Biochemist: The target is a nuclease from Actinomycetes: MLKVVDGDTIDILDDVRKRLRLRLIGLDTPETKKPGYTIGCFGPEASDFARNTLQGKRVALVTDPSQETHDRYGRTLAFVILPDGTNYSVAAVKGGYAHAYVFGHKPSMYANEIAAAEQDAKNAGRGLWGPPCYGATESVPRQ

The starting design is a 78-residue minibinder: DEEVERAIREAQELFDEFLEVVKKNDLGLDVEDLKRSFEEVKAEVRRGDKSNFVASDDILIVRLRLPNPTVVLLSDQR

Co-folded model of the target and the binder:
Amino acid sequence: MLKVVDGDTIDILDDVRKRLRLRLIGLDTPETKKPGYTIGCFGPEASDFARNTLQGKRVALVTDPSQETHDRYGRTLAFVILPDGTNYSVAAVKGGYAHAYVFGHKPSMYANEIAAAEQDAKNAGRGLWGPPCYGATESVPRQ
Amino acid sequence: DEEVERAIREAQELFDEFLEVVKKNDLGLDVEDLKRSFEEVKAEVRRGDKSNFVASDDILIVRLRLPNPTVVLLSDQR
Repeated sequence: MLKVVDGDTIDILDDVRKRLRLRLIGLDTPETKKPGYTIGCFGPEASDFARNTLQGKRVALVTDPSQETHDRYGRTLAFVILPDGTNYSVAAVKGGYAHAYVFGHKPSMYANEIAAAEQDAKNAGRGLWGPPCYGATESVPRQ
Repeated sequence: DEEVERAIREAQELFDEFLEVVKKNDLGLDVEDLKRSFEEVKAEVRRGDKSNFVASDDILIVRLRLPNPTVVLLSDQR
């Protein structure tokens, strides 16, 4: 069973293997679940977009040879490809639900397409690039 | 085994669907590598090696190990 944790993190749950936590490559969504921190602007919208797009779908998880297999938190790094061939990281960035993200100065195999999608979203003022965020989506410590 | 062959038929359908997606889109994945890897997974499953294959009541997972990258097919719909 696929479960969306937030806009760039999903869990795959099965009764044979435990939980597989995935961090999606190439995008960074506003934080919504960090204890003691504010909810990042457009974070709930990004989580909803992930849920509406990914849950219940047949998907392909594609690793990237230029990236580590896991991050420092033990999450598996992969892209998600939808039944219509859409790369989820591209779609989310193009809709303004995420910033394009390059980990460790190592561009992914789809980095150019993701960067172009971000520029398109910026130019159109879509999602987090429009009001009220205007690109500012940082989650900060609550006081 | 009837249960094993049923699971393999379901995985074949999932793989065929994904292969069409790869053929119609520029995903940087090699069709012949995918085909070879899926034949290997089927052979593994038939001999009882389920390292790359999960078939439970509500999930089907097929792990295809390519030279680079690795592809995992997942269906929540069995």

Where do they meet?

Structural biologist: The binder's third strand pairs with the target strand around Val59 and Leu61, with backbone hydrogen bonds continuing to target Thr63. Its first helix lies over target Arg58 and Ala60. These structures and every outcome come from computation, with no measured affinities behind them.

Biochemist: What does p.Leu73Val + p.Leu74Ala + p.Ser75Gln do in the third strand?

Structural biologist: Leu73 rests on target Ala60, Leu74 on target Ile12 and Val59, and Ser75 hydrogen-bonds to target Arg58. The variant ranks far lower. Ala74 keeps only its backbone pairing, Val73 hardly reaches the target, and Gln75 loses the hydrogen bond. Thinner hydrophobic packing probably hurts, though no mutation is isolated.

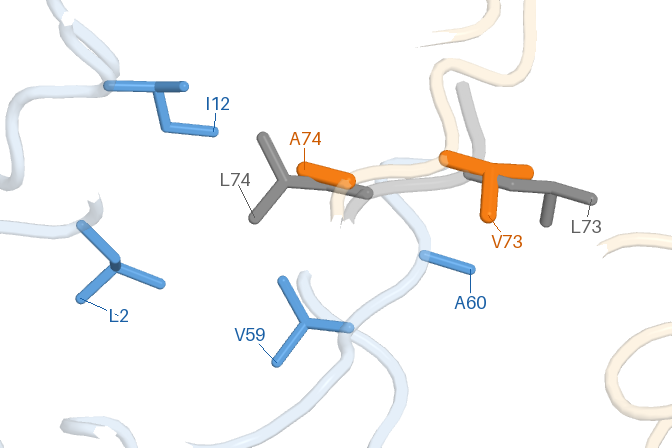
Binder p.Leu74Ala and p.Leu73Val near target Ile12, Val59 and Ala60, with old side chains gray, new ones orange and target residues blue. The close-ups each come from a single predicted structure, whose polar contacts are dashed; the discussion ignores those that don't recur across predictions.

Biochemist: And p.Phe53Ile + p.Thr70Ile + p.Val71Glu?

Structural biologist: Phe53 grazes target Arg17, Thr70 pairs with target Thr63, and Val71 contacts target Val62. Predicted binding is weaker. The pose shifts, Ile70 loses the pairing, and Ile53 has no steady partner. Glu71 forms a salt bridge with target Lys18 but approaches the like-charged Asp14, apparently a poor trade.

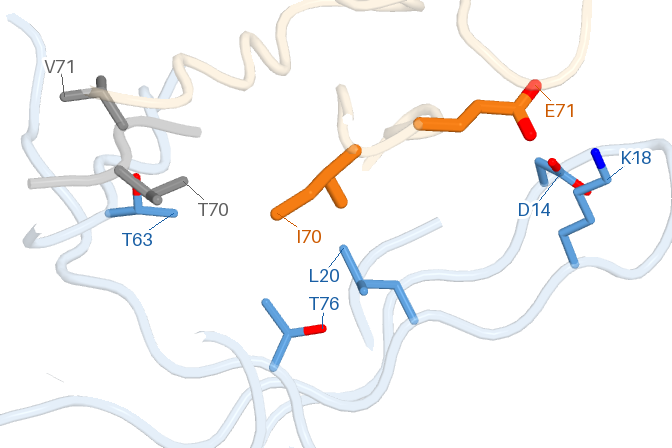
Binder p.Val71Glu and p.Thr70Ile near target Asp14, Lys18 and Thr63, with the old binder overlaid on the new pose.

Biochemist: Binder Arg63 sits near another positive charge, target Arg17. What about p.Arg63Gly?

Structural biologist: The ranking hardly moves. Glycine removes that pairing of like charges, but a few contacts fade elsewhere, perhaps offsetting any relief.

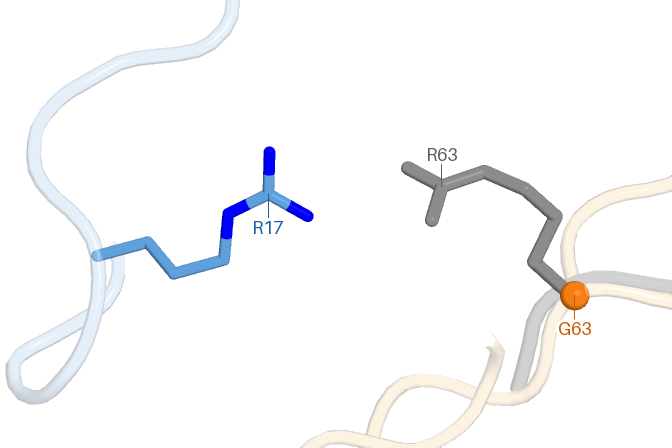
Binder p.Arg63Gly with target Arg17.

Biochemist: How does p.Pro69Glu fare?

Structural biologist: Pro69 begins the third strand, against target Val62 and Thr63. This step ranks far higher and becomes the current lead. Glu69 only brushes target Thr63 and Pro65, so its contacts don't explain the gain. Proline restricts the backbone and lacks an amide hydrogen, so removing it may let the strand settle.

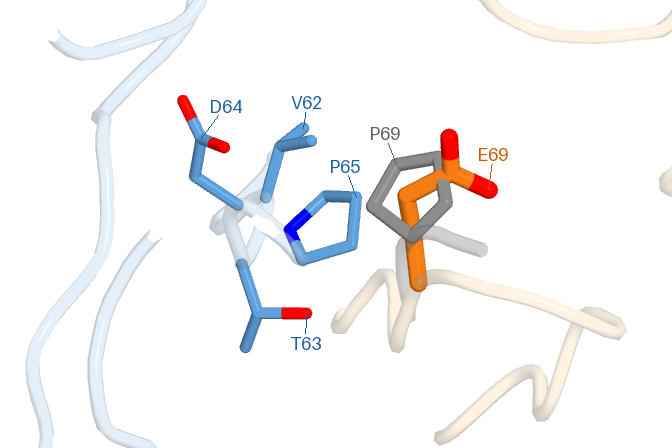
Binder p.Pro69Glu beside target Val62 through Pro65.

Biochemist: What about p.Phe18Tyr in the first helix?

Structural biologist: Phe18 covers target Ala60. The variant falls below the current lead. Tyrosine keeps that contact, but its hydroxyl may be unwelcome in a largely nonpolar spot.

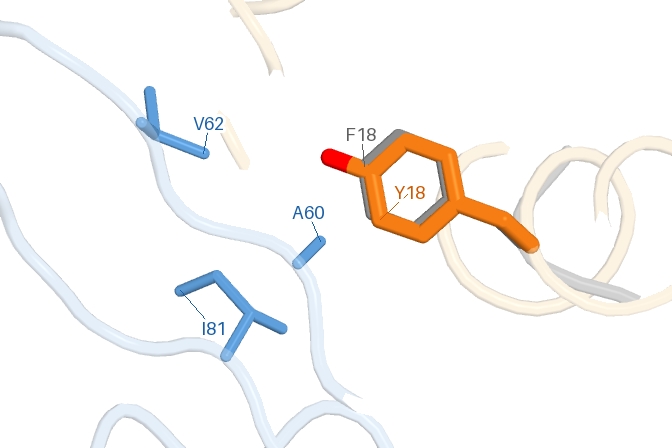
Binder p.Phe18Tyr near target Ala60, Val62 and Ile81.

Biochemist: And p.Asn68His + p.Glu69Gln + p.Leu74Ile?

Structural biologist: Asn68 meets target Pro65, Glu69 skims target Thr63 and Pro65, and Leu74 contacts target Leu2, Ile12 and Val59. The combination is predicted to bind more tightly, making it the current lead. His68 and Gln69 lie against target Pro65, and Gln69 hydrogen-bonds to the target's Thr63 backbone. Ile74 trades target Leu2 for Leu61. The added bond and isoleucine's preference for strands could both help, but the credit can't be divided.

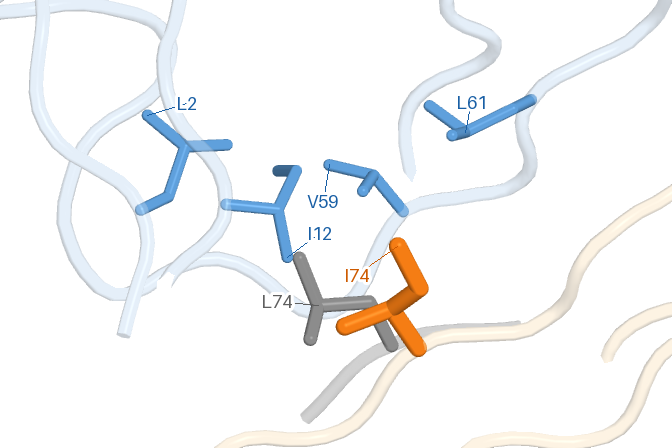
Binder p.Leu74Ile among target Leu2, Ile12, Val59 and Leu61.

Biochemist: Binder Thr70 hydrogen-bonds with target Thr63. What happens with p.Thr70Gln?

Structural biologist: It ranks level with the current lead. Glutamine preserves the bonds, suggesting that backbone placement matters more than threonine itself.

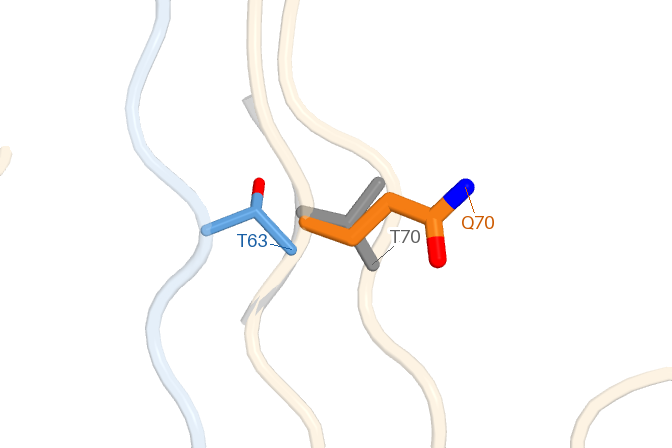
Binder p.Thr70Gln opposite target Thr63.

Biochemist: And p.Val54Ile, in the first strand?

Structural biologist: Val54 has no lasting target contact in the current lead. The rank is essentially unchanged, and isoleucine finds no partner either.

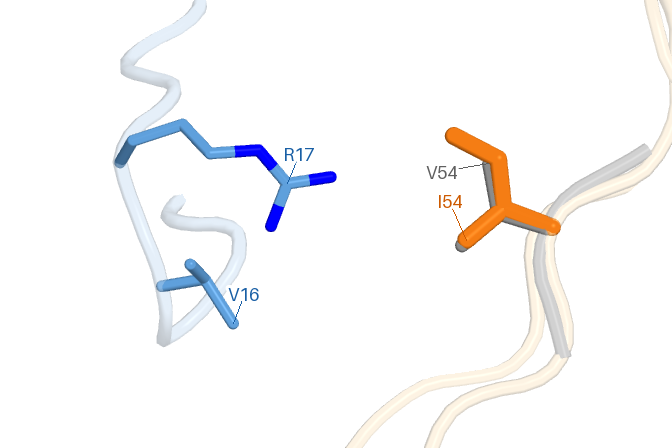
Binder p.Val54Ile with target Val16 and Arg17.

Biochemist: What comes of p.Gln69Pro + p.Ile74Leu + p.Ser75Asp?

Structural biologist: Gln69 bonds to target Thr63, Ile74 contacts target Ile12, Val59 and Leu61, and Ser75 bonds to target Arg58. Predicted binding is much weaker, even though Leu74 keeps the same partners and Asp75 forms a salt bridge with target Arg58. Pro69 loses glutamine's hydrogen bond. Its earlier removal makes proline the main suspect, though Asp75 may contribute.

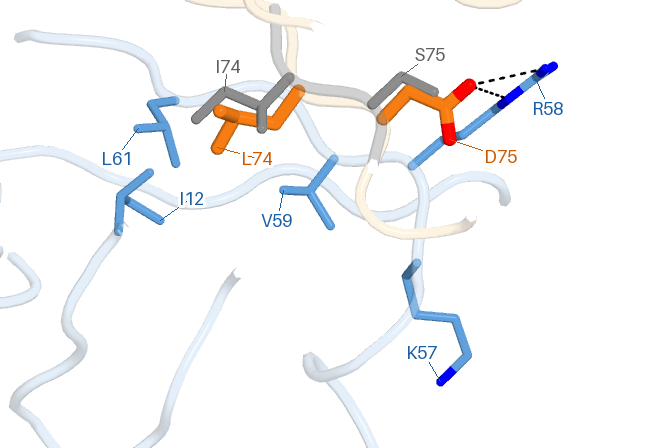
Binder p.Ile74Leu and p.Ser75Asp near target Ile12, Arg58, Val59 and Leu61.

Biochemist: How about p.Val21Lys + p.Ser56Thr + p.Asp76Trp?

Structural biologist: Val21 skims the target's Ile81 to Gly85 stretch, Ser56 hydrogen-bonds to target Asp15, and Asp76 touches target Met1 and bonds to Leu2's backbone. This step ranks lower. Lys21 bonds to the backbone of target Pro83, and Trp76 spreads over target Met1, Leu2 and Gly56, bonding to Lys57's backbone. The lost bonds to target Asp15 and Leu2 may outweigh these additions.

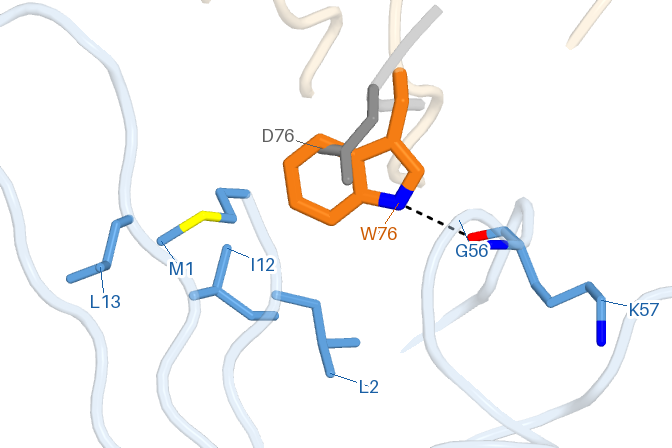
Binder p.Asp76Trp near target Met1, Leu2, Gly56 and Lys57.

Biochemist: Binder Leu14 leans on target Arg58. What does p.Leu14Trp do?

Structural biologist: It makes no appreciable difference. Tryptophan also reaches target Val59, Ala60 and Pro83 and bonds to Val59's backbone, but binder Ser75 loses its bond to target Arg58. The changes may cancel.

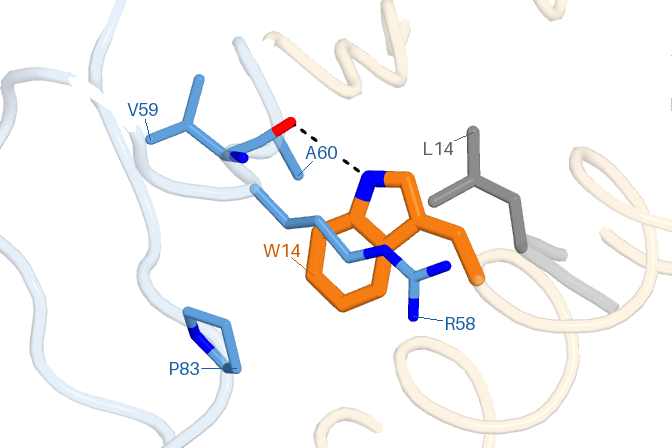
Binder p.Leu14Trp with target Arg58, Val59, Ala60 and Pro83.

Biochemist: And p.Glu17Ser + p.Val21Glu + p.Leu73Val?

Structural biologist: Glu17 forms a salt bridge with target Arg58, Val21 lightly touches the region around target Pro83, and Leu73 covers target Ala60. The model predicts weaker binding. Ser17 offers only a hydrogen bond, Glu21 lies against the acidic target Asp84, and Val73 again makes little contact. Any of these could be costly.

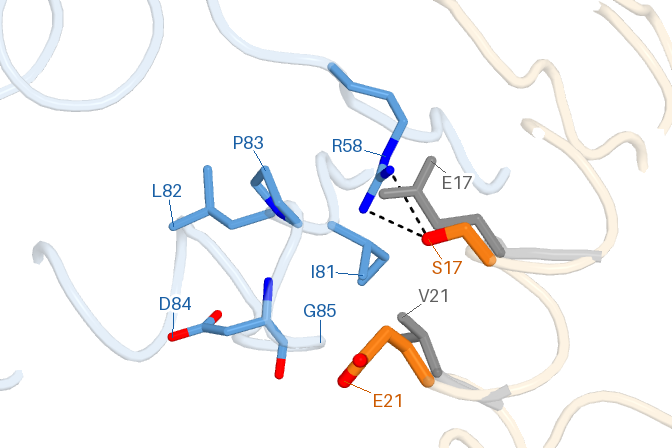
Binder p.Val21Glu and p.Glu17Ser with target Arg58 and Ile81 through Gly85.

Biochemist: What about p.Gly28Tyr + p.Val54Leu + p.Val72Ile?

Structural biologist: Gly28 grazes target Met109, Val54 has no steady partner, and Val72 pairs with target Leu61. The result is about even. Tyr28 reaches target Tyr110 and bonds to Glu113, Leu54 meets target Asp14, and Ile72 keeps the pairing. The new peripheral contacts seem to add little.

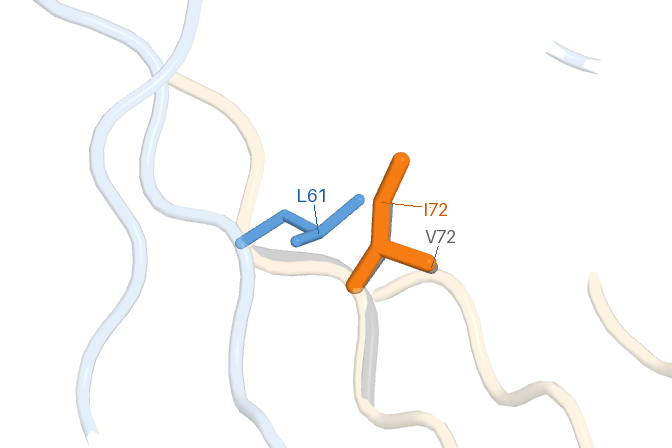
Binder p.Val72Ile opposite target Leu61.

Biochemist: And p.Asp76Pro?

Structural biologist: Asp76, just past the third strand, engages target Met1 and Leu2. Predicted binding stays similar. Proline instead rests on target Gly56 and Lys57, so the bond to target Leu2 looks dispensable and is unlikely to explain the earlier drop with Trp76.

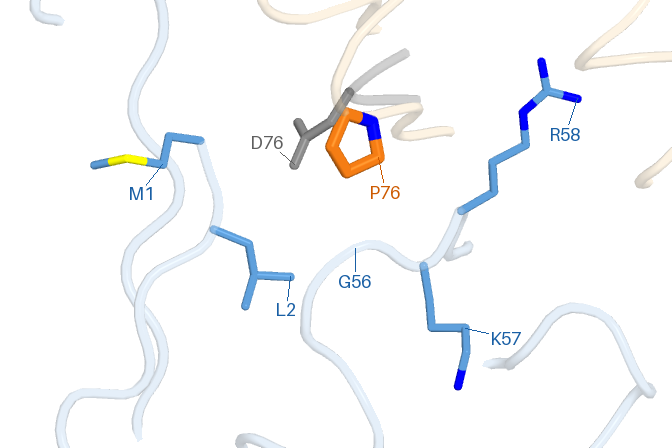
Binder p.Asp76Pro near target Met1, Leu2, Gly56 and Lys57.

Biochemist: Binder Leu29 reaches from a loop to target Val62. How does p.Leu29Ile compare?

Structural biologist: The two rank alike. Isoleucine keeps the contact, and either hydrophobic shape seems to serve.

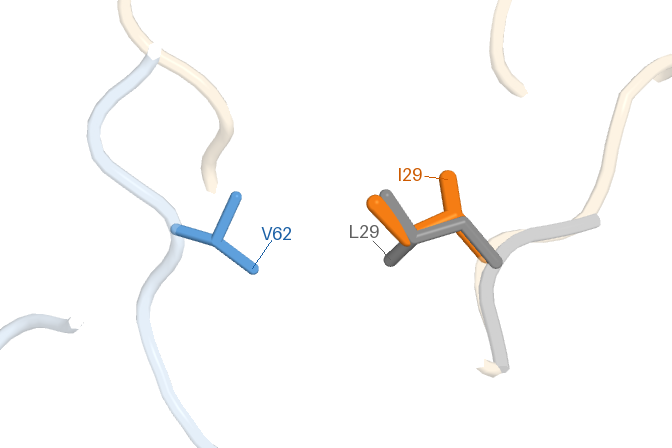
Binder p.Leu29Ile beside target Val62.

Biochemist: What of p.Phe53Tyr?

Structural biologist: Phe53 makes no consistent target contact in the current lead. The ranking holds steady, probably because tyrosine also stays clear of the interface.

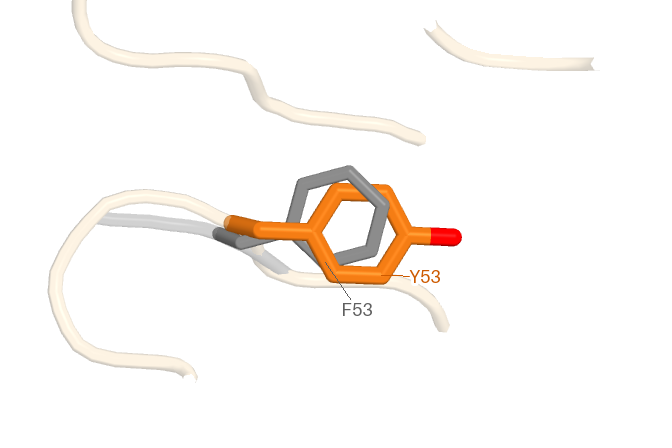
Binder p.Phe53Tyr, with no target residue close enough to draw.

Biochemist: And p.Val21Leu + p.Val71Met + p.Asp76Tyr?

Structural biologist: Val21 skirts target Pro83, Val71 contacts target Val62, and Asp76 meets target Met1 and Leu2. This variant ranks lower. Leu21 presses on target Pro83 through Gly85, Met71 shifts to target Ala60, and Tyr76 retains both partners. Every variant enlarging position 21 has dropped, hinting at crowding, but always alongside other mutations.

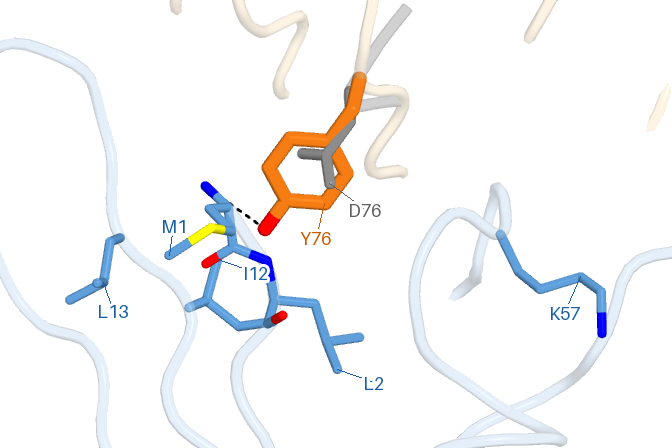
Binder p.Asp76Tyr near target Met1, Leu2 and Lys57.

Biochemist: What does p.Gln69His do?

Structural biologist: Gln69 bonds to the target's Thr63 backbone and touches its Pro65. The step neither gains nor loses appreciably. Histidine keeps both interactions and adds target Met109, so either polar side chain appears to suit.

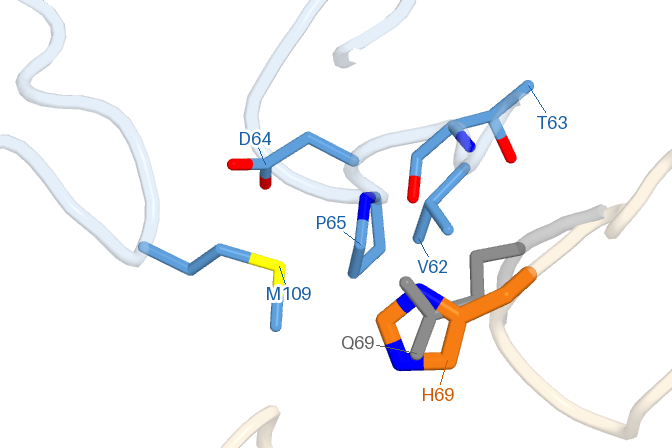
Binder p.Gln69His near target Thr63, Pro65 and Met109.

Biochemist: Which design is best overall?

Structural biologist: The one carrying p.Asn68His + p.Pro69Gln + p.Leu74Ile, which ranks far above the start and has a confidently predicted interface: DEEVERAIREAQELFDEFLEVVKKNDLGLDVEDLKRSFEEVKAEVRRGDKSNFVASDDILIVRLRLPHQTVVLISDQR

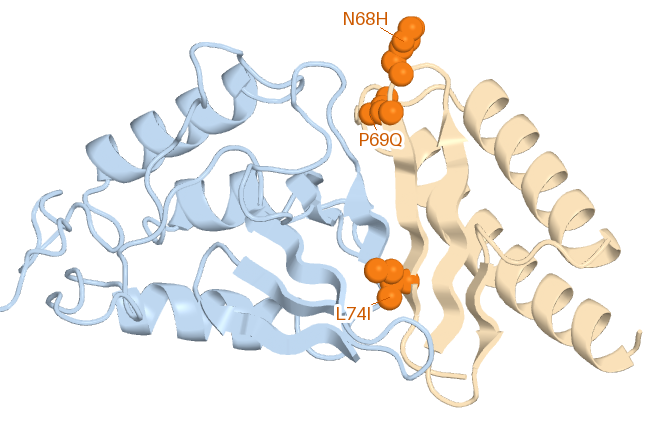
The final complex, with the target pale blue, the binder pale orange and side chains differing from the start as orange spheres.

Biochemist: So what does this target want from a binder?

Structural biologist: The predictions favor a paired strand, with binder positions 70, 72 and 74 making backbone bonds to target Thr63, Leu61 and Val59. The clearest preference is against proline at binder 69, where glutamine or histidine can bond to the target backbone.

The favored designs also keep hydrophobic binder side chains: Val71 and leucine or isoleucine at 29 against target Val62, Leu73 and Phe18 over target Ala60, and Ile74 against target Ile12, Val59 and Leu61. Binder Glu17 and Ser75 engage target Arg58, and binder Ser56 bonds to target Asp15.

On the binder, the predictions disfavor tyrosine at 18. Less certainly, since these mutations come in groups, they disfavor shrinking 73 or 74, replacing Val71 or Ser75, enlarging 21, and placing aromatics at 76. Extra contacts around the rim bring no clear predicted gain.